# Mutating an antibody Fv against a mycobacterial DUF4189 protein

The binder covered a patch of loops, flanked by a helix and strand residues, on the DUF4189 domain-containing protein of Mycobacterium branderi. The surface mixed exposed hydrophobic side chains with charged residues and accessible backbone.

Target sequence: MVVAKAVAVGPVAHADGTYGAIYARPGGPNWAISLGQPTPAKAEDRAMVSCNHIACDKKLAFTDCGALAQRGFDYYAASGPTQPAAESAALAGLPDSSIATSGCNGSSPREENFRS

Starting Fv: VH: DVQLQESGPSLVKPSQTLSLTCSVTGDSITSDFWSWIRKFPGNRLEYMGYVHFRGGTNYNPSLKSRISITRDTSKNQYYLDLNSVTTEDTATYYCANIKGYYWGQGTLVTVSA VL: DIVLTQSPATLSVTPGNSVSLSCRASQSILRSVHWYQQKSHESPRLLIKAASERMSGIPSRFSGSGSGTDFTLSINSVETEDFGMYFCQQYNDWQVTFGGGTKLEIK

In silico complex, binder last:
């Protein structure tokens, strides 16, 4: 069926992923977030590549929303059921910080890093 | 737990190729950067190079013409080949992840006629 | 290449006293410095990452500080198990280098 059943062609369930990851480099400027990936391993791979430094460490793997707080070159990441909740949790974990990045899974794969 | 173990010959003749294996257990070698380091008599450490989690390599420029680091993901092993060795290559060789969290026990390789 | 210069080369100390080990970089490396301990016949052990972050299981008498070009490893109240070699390592770019080491020995 082509017409309304083009819905089976439209929003592609396998393009929507539930896995995200955040990587950051302790003591340096590098960080990255990967969202909407089909597996935890893919989310981590995309975030590690996008963080683009040998010292980048996994800060968070998450299925809902995640946020990265930053204070200079110190980082803390937290998850939450919503983007504001994740951001609040990340800020609480690192006093006097600001949000470097945040986002939620459940959409097409996307990523952002410190050069964005 | 992640564990690394070096293996290979303890004696190599000058002009030959020094070949070592690092066996990794407890993690996939496709999830990190994996390196070779050596310690000379006199306690100097030299970083030799690493293999990227996607298979690319980066080598110490002083060794670039002689070194090759490769891997076999099906065996979860990575390798060091150092060509045209001399007695100055006598050292204890270590494998480690690049972040320095995990190290092998080290293997002494003597280059001697 | 970024050169790391460690001083002193040898540091003699009586157990219970405190010491500071220096690592200087030839150019700014931010806080991209690790500190390792290596005892005789052992592999290096990571003590401090990113200049100041103590690794899990490392005693609180070890601390690191510095940014840019000057870095310090401090050991308060040295214990007999602390004697051995100490190395700084930089990773500011895609090449990694080590300092020449400081030997900590009993006075």
């Amino acid at each position: 069926m082509v017409v309304a059943k083009a819905v089976a062609v439209g929003p592609v369930a396998h393009a929507d992923g539930t896995y995200g990851a955040i990587y950051a480099r302790p003591g340096g400027p590098n960080w990255a977030i990967s969202l909407g990936q089909p597996t935890p391993a893919k989310a981590e791979d995309r975030a590690m590549v996008s963080c683009n430094h040998i010292a980048c460490d996994k800060k968070l793997a998450f299925t809902d929303c995640g946020a990265l707080a930053q204070r200079g070159f110190d980082y803390y990441a937290a998850s939450g059921p919503t983007q504001p909740a994740a951001e609040s949790a990340a800020l609480a974990g690192l006093p006097d910080s600001s949000i470097a990045t945040s986002g939620c899974n459940g959409s097409s794969p996307r990523e952002e890093n410190f050069r964005s | 737990d992640v564990q690394l173990q070096e293996s290979g010959p303890s004696l190599v003749k000058p002009s030959q190729t020094l070949s070592l294996t690092c066996s990794v257990t407890g993690d996939s070698i496709t999830s990190d950067f994996w390196s070779w380091i050596r310690k000379f008599p006199g306690n100097r450490l030299e970083y030799m190079g690493y293999v990227h989690f996607r298979g690319g390599t980066n080598y110490n420029p002083s060794l670039k013409s002689r070194i090759s680091i490769t891997r076999d993901t099906s065996k979860n092993q990575y390798y060091l080949d150092l060509n045209s060795v001399t007695t100055e290559d006598t050292a204890t060789y270590y494998c480690a992840n690049i972040k320095g969290y995990y190290w092998g026990q080290g293997t002494l390789v003597t280059v001697s006629a | 290449d970024i050169v790391l210069t460690q001083s002193p080369a040898t540091l003699s100390v009586t157990p219970g006293n405190s010491v500071s080990l220096s690592c200087r970089a030839s150019q700014s490396i931010l806080r991209s410095v690790h500190w390792y301990q290596q005892k005789s016949h052992e592999s290096p052990r990571l003590l401090i990452k990113a200049a100041s972050e103590r690794m899990s299981g490392i005693p609180s008498r070890f601390s690191g500080s510095g940014s840019g070009t000057d870095f310090t490893l401090s050991i308060n109240s040295v214990e007999t198990e602390d004697f051995g070699m100490y190395f700084c390592q930089q990773y500011n770019d895609w090449q990694v280098t080590f300092g020449g080491g400081t030997k900590l020995e009993i006075k």

Residues are numbered sequentially along each chain, and binder residues are marked heavy or light. Both chains surrounded the target's His53 to Cys56 loop. The heavy chain also reached the target helix at Met48 and Val49, while the light chain covered target Arg25 to Gly27 and Phe73. All structures and binding changes were computed, not measured.

## 1. Light serine 32 to aspartate

The first mutant carried light serine 32 to aspartate, which greatly diminished predicted binding. In CDR-L1, a hydrogen bond to target Arg25 became a salt bridge, but light Asn92 lost its backbone bond to that arginine, and packing on target Phe73 and Ile54 was reduced. The charge pair apparently could not repay the disruption around it.

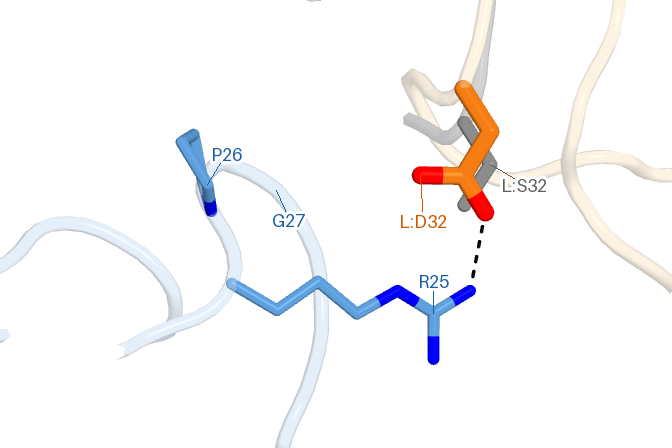
Light serine 32 (gray, old) to aspartate (orange, new), with target Arg25, Pro26 and Gly27 in blue. Only one of the repeated predictions is pictured each time, with dashes for its possible hydrogen bonds; a bond that most other predictions lack is treated as absent in the text.

## 2. Light valine 96 to leucine

When light valine 96 to leucine was introduced, modelled binding held steady. The longer CDR-L3 side chain rested against target Ile54, which valine had only grazed, but light Trp94 lost contact with target Asn52 and His53. Gains and losses may have cancelled, and valine stayed.

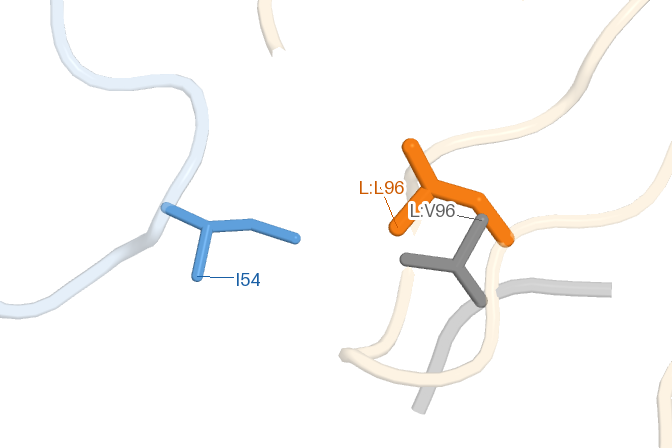
Light valine 96 to leucine, beside target Ile54.

## 3. Light serine 32 to threonine

With light serine 32 to threonine, the Fv was predicted to be a looser partner. Threonine kept a hydroxyl but lost the hydrogen bond to target Arg25. Together with the aspartate mutant, this suggested a site suited to a very small polar residue.

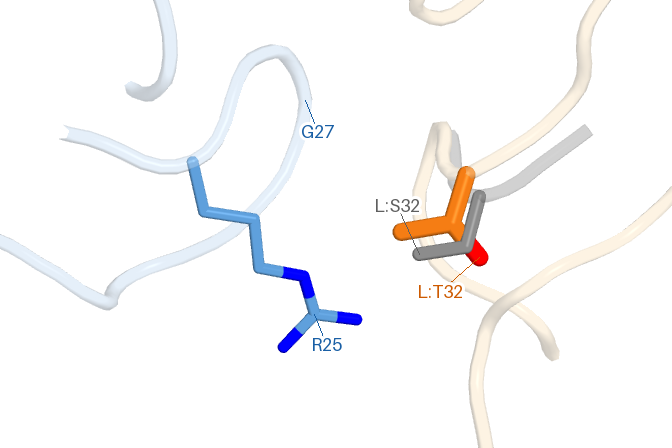
Light serine 32 to threonine, with target Arg25 and Gly27.

## 4. Light arginine 31 to glutamate

Light arginine 31 to glutamate left computed binding flat and was not kept. The CDR-L1 salt bridge to target Asp74 gave way to neighbouring like charges. However, glutamate kept the backbone bond to target Gly27 and lay against Phe73, while light Ser32 gained bonds to that glycine, possibly compensating.

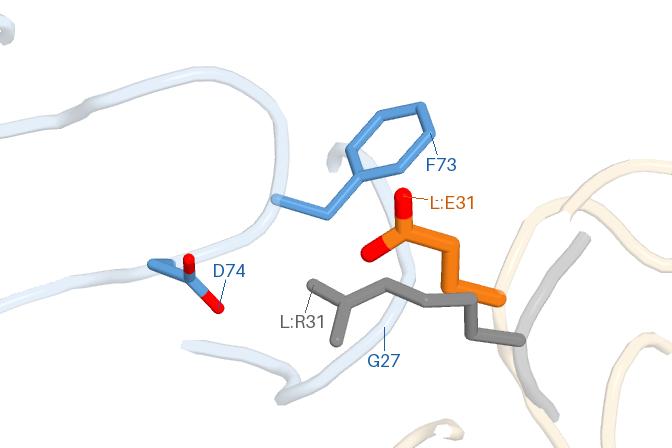
Light arginine 31 to glutamate, near target Gly27, Phe73 and Asp74.

## 5. Light tryptophan 94 to asparagine

The predicted effect of light tryptophan 94 to asparagine was improved engagement, and this mutant became the baseline. The CDR-L3 tryptophan had covered target Asn52, His53 and Ile54, whereas asparagine only brushed Ile54. Those contacts did not explain the gain, though the bulky ring may have been awkward to accommodate.

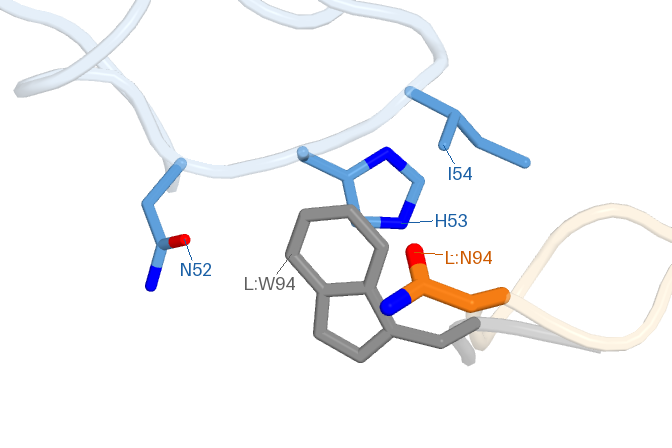
Light tryptophan 94 to asparagine, with target Asn52, His53 and Ile54.

## 6. Heavy isoleucine 98 to tryptophan

Versus the new baseline, heavy isoleucine 98 to tryptophan was predicted to bind far worse. The CDR-H3 residue now reached target Ala55 as well as Ile54, but heavy Phe53 left target Val49 and light Asn92 lost its bond to target His53. Extra bulk at the centre probably disturbed the seating of both chains.

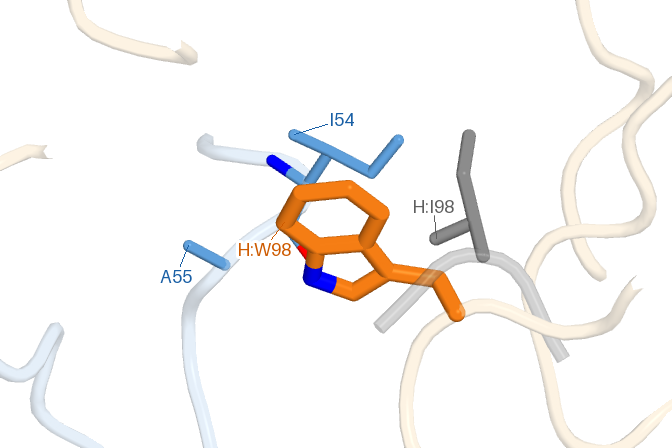
Heavy isoleucine 98 to tryptophan, beside target Ile54 and Ala55.

## 7. Heavy isoleucine 98 to phenylalanine

Heavy isoleucine 98 to phenylalanine was examined next, and it sharply diminished expected binding. Isoleucine had fitted against target Ile54, but the mutant could not be placed reliably enough to read its contacts. Both substitutions pointed to poor tolerance of aromatic rings here.

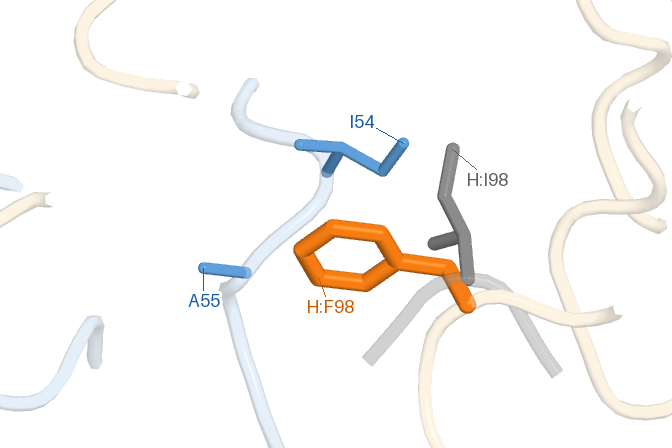
Heavy isoleucine 98 to phenylalanine, with target Ile54 and Ala55.

## 8. Heavy phenylalanine 33 to tyrosine

When heavy phenylalanine 33 to tyrosine was introduced, predicted binding improved, and the mutation joined light Asn94 in the baseline. Either CDR-H1 ring leaned on target Ile54. The hydroxyl may have suited a partly exposed position, but no new hydrogen bond to the target accounted for the gain.

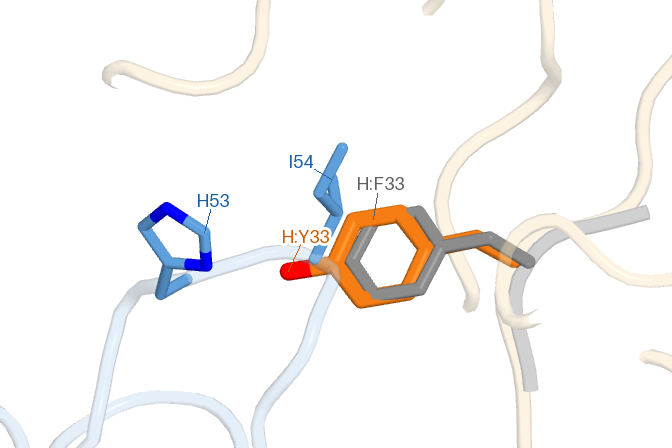
Heavy phenylalanine 33 to tyrosine, near target His53 and Ile54.

## 9. Heavy arginine 54 to histidine

Heavy arginine 54 to histidine made an essentially unchanged partner in the model, so arginine stayed. In CDR-H2, the salt bridge to target Asp45 became a hydrogen bond, and contact with target Val49 disappeared. Relief of repulsion from target Arg46 may have offset these losses.

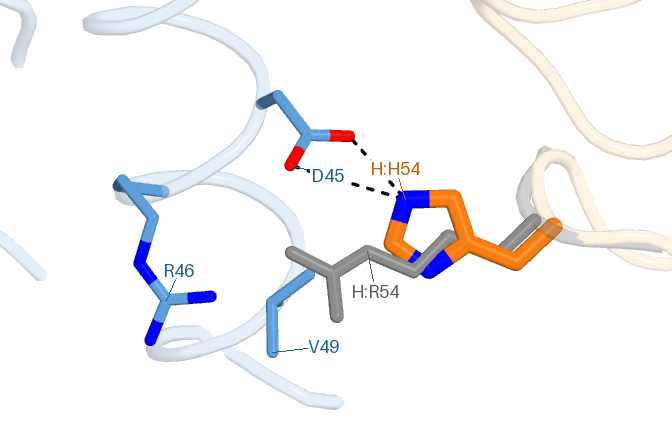
Heavy arginine 54 to histidine, with target Asp45, Arg46 and Val49.

## 10. Heavy serine 31 to isoleucine

Heavy serine 31 to isoleucine brought computed binding down from the baseline. Both CDR-H1 residues merely skimmed target Met48, so isoleucine probably added hydrophobic surface without burying it. Heavy Arg54 also slipped off target Val49.

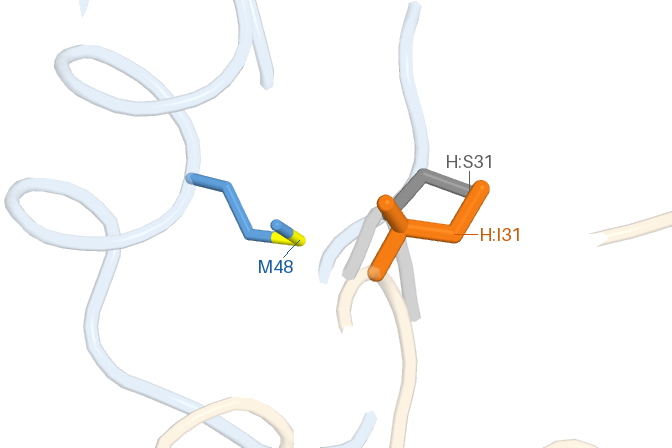
Heavy serine 31 to isoleucine, beside target Met48.

## 11. Heavy tyrosine 50 to leucine

With heavy tyrosine 50 to leucine, modelled engagement was comparable to the baseline, which stood. The shorter CDR-H2 residue largely withdrew from target Ile54. New contacts elsewhere, including heavy Tyr33 against target His53, may have made up the difference.

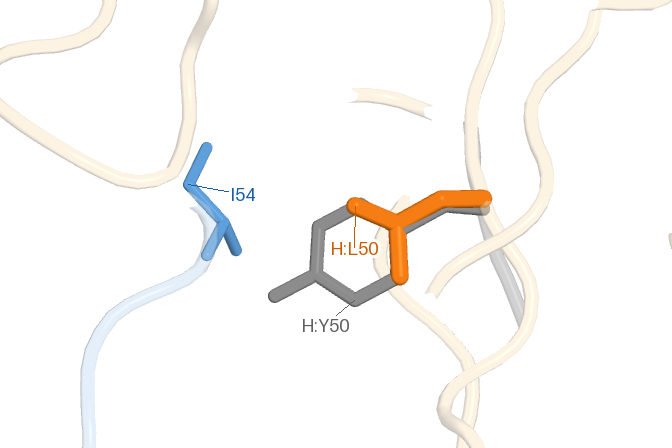
Heavy tyrosine 50 to leucine, near target Ile54.

## 12. Light tyrosine 91 to leucine

Against the baseline, light tyrosine 91 to leucine was predicted to bind better, and it was carried forward. This CDR-L3 position kept its backbone bond to target His53 while its packing moved from Ala55 to Ile54. Heavy Lys99 picked up target Ala55, suggesting a better shared fit around the loop.

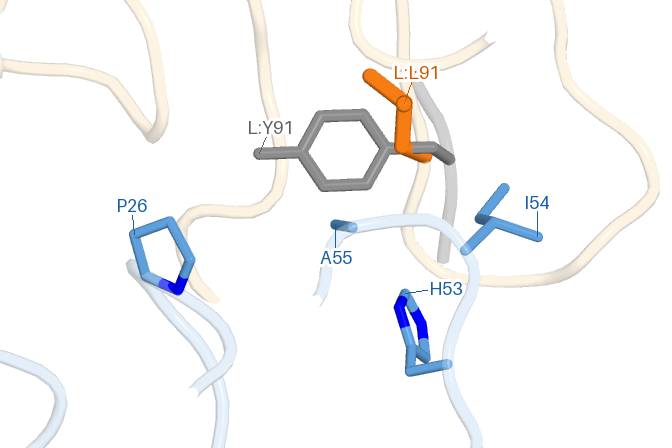
Light tyrosine 91 to leucine, with target Pro26, His53, Ile54 and Ala55.

## 13. Light arginine 31 to asparagine

Light arginine 31 to asparagine diminished predicted binding. Contacts with target Gly27 survived, but the Asp74 salt bridge and the bond to the Phe73 backbone did not. Since glutamate had been tolerated on an earlier baseline, reaching target Phe73 may have mattered more than positive charge.

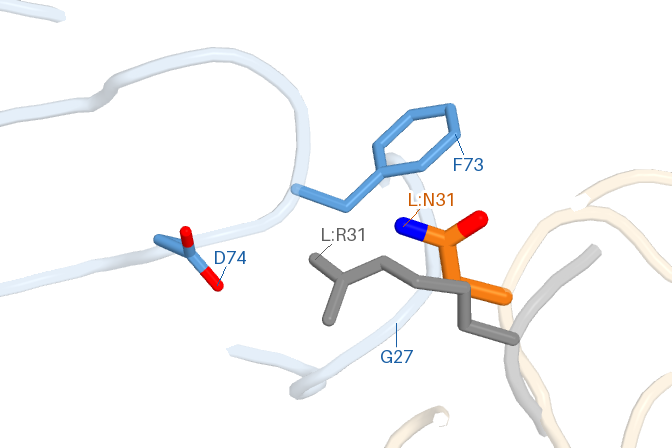
Light arginine 31 to asparagine, near target Gly27, Phe73 and Asp74.

## 14. Light asparagine 92 to methionine

When light asparagine 92 to methionine was introduced, computed binding held steady, and the baseline was retained. The CDR-L3 side chain lost its hydrogen bond to target Arg25, while the backbone still bonded to target His53. The side-chain bond therefore seemed dispensable.

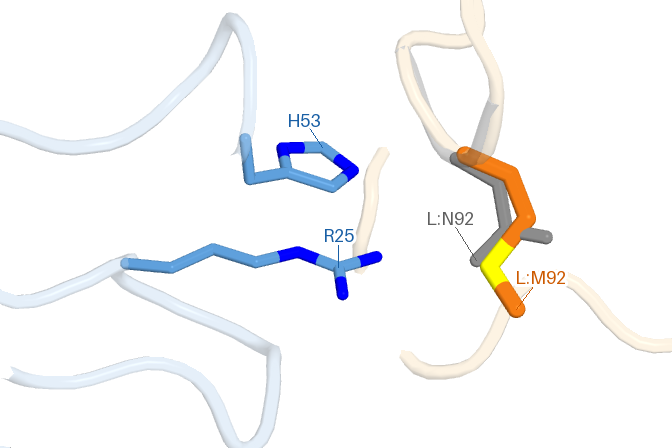
Light asparagine 92 to methionine, with target Arg25 and His53.

## 15. Heavy lysine 99 to arginine

Carrying heavy lysine 99 to arginine, the Fv was expected to be about as tight a partner as before, so lysine stayed. The CDR-H3 residue remained against target Ala55 and exchanged a hydrogen bond to the Cys56 backbone for a salt bridge with Asp57, apparently an even trade.

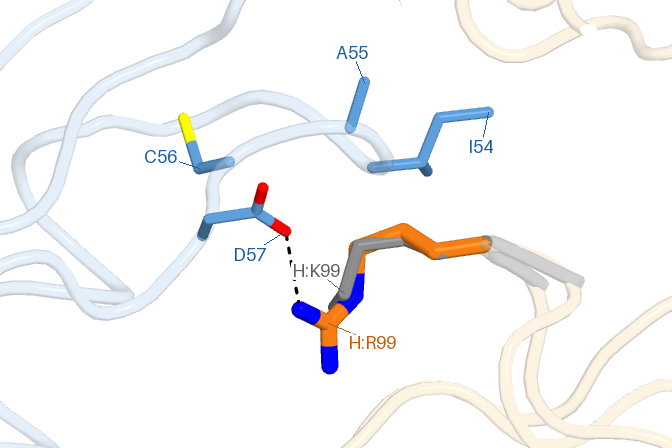
Heavy lysine 99 to arginine, along target Ile54 to Asp57.

## 16. Light leucine 30 to isoleucine

Light leucine 30 to isoleucine sent predicted binding far below the baseline. Both CDR-L1 isomers touched target Phe73, and heavy Lys99 even gained a salt bridge to target Asp57, leaving the drop unexplained by contacts. Branching nearer the backbone may have strained the loop.

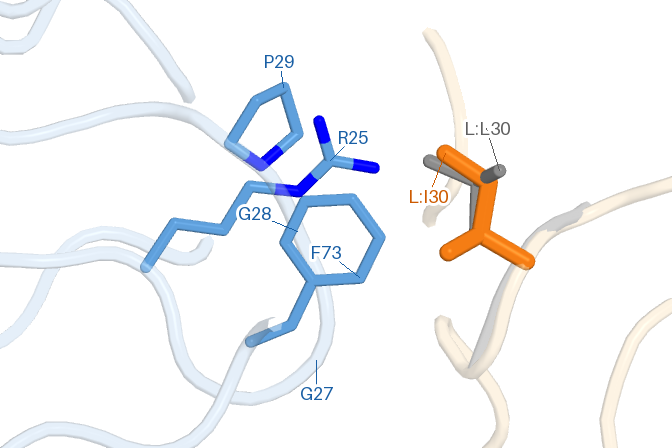
Light leucine 30 to isoleucine, with target Arg25, Gly27 to Pro29 and Phe73.

## 17. Heavy lysine 99 to proline

The modelled effect of heavy lysine 99 to proline was greatly reduced engagement. Lysine had reached target Ala55, Cys56 and Asp57, whereas proline made no stable contact. The binder shifted, and heavy Tyr101 lost its packing against target Asp57. Proline lacked the reach and charge shared by lysine and arginine, and may also have distorted CDR-H3.

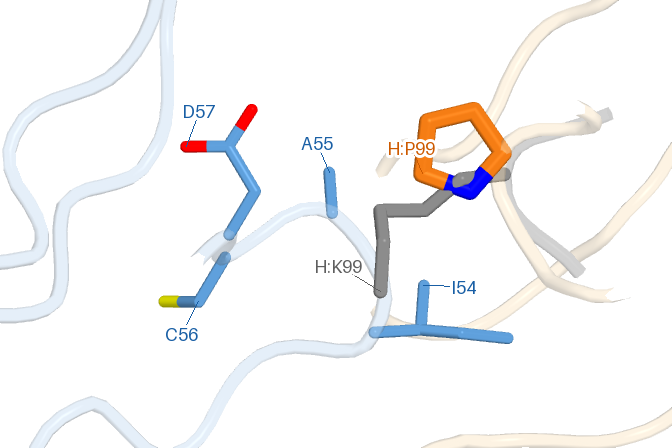
Heavy lysine 99 to proline, along target Ile54 to Asp57.

## 18. Heavy phenylalanine 53 to isoleucine

Versus the baseline, heavy phenylalanine 53 to isoleucine was predicted to bind worse. The CDR-H2 residue still met target Met48 and Val49, although heavy Arg54 lost its contact with the latter. The broad ring probably covered the helix better than a smaller, branched side chain.

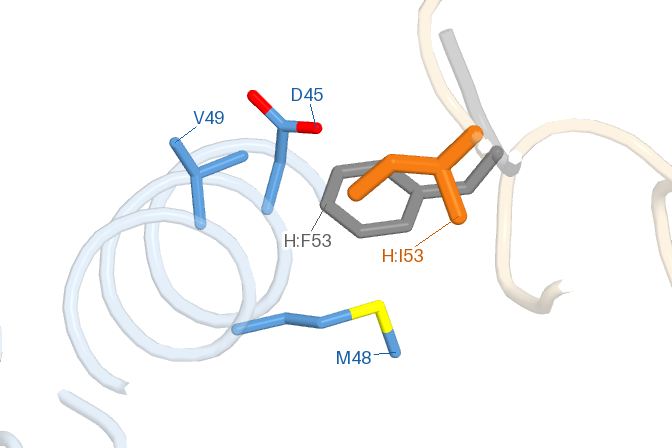
Heavy phenylalanine 53 to isoleucine, near target Asp45, Met48 and Val49.

## The final design and the target's preferences

The best design was mutant 12, combining light tryptophan 94 to asparagine, heavy phenylalanine 33 to tyrosine and light tyrosine 91 to leucine. It was predicted to bind far better than the starting Fv, with a confidently modelled interface.

Final Fv: VH: DVQLQESGPSLVKPSQTLSLTCSVTGDSITSDYWSWIRKFPGNRLEYMGYVHFRGGTNYNPSLKSRISITRDTSKNQYYLDLNSVTTEDTATYYCANIKGYYWGQGTLVTVSA VL: DIVLTQSPATLSVTPGNSVSLSCRASQSILRSVHWYQQKSHESPRLLIKAASERMSGIPSRFSGSGSGTDFTLSINSVETEDFGMYFCQQLNDNQVTFGGGTKLEIK

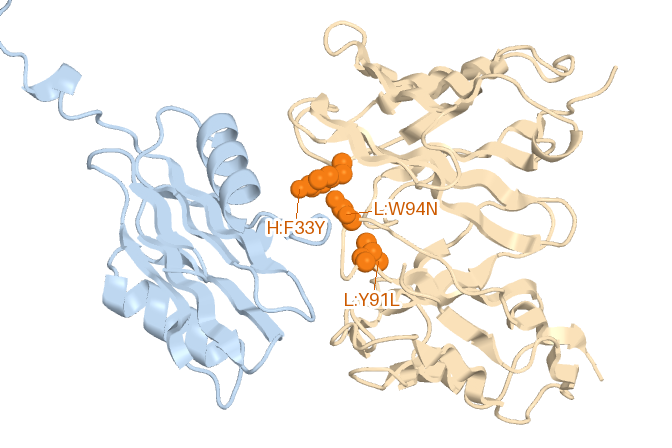
The final complex, with the target pale blue, the binder pale orange and the mutated side chains as orange spheres.

The predictions favored a close but uncrowded fit around target Ile54: tyrosine at heavy 33, isoleucine at heavy 98 and leucine at light 91, with asparagine preferred over tryptophan at light 94. They also favored a long, positive side chain at heavy 99 near target Asp57, and an aromatic ring at heavy 53 against the helix. In CDR-L1, they preferred leucine at light 30, a residue long enough to reach target Phe73 at light 31, and serine at light 32 facing target Arg25.

Heavy 50 and 54 and light 92 and 96 each tolerated the one alternative tried. The predictions argued against aromatics at heavy 98, proline at heavy 99, asparagine at light 31, aspartate at light 32, and beta-branched residues at light 30 and 32 or heavy 31 and 53.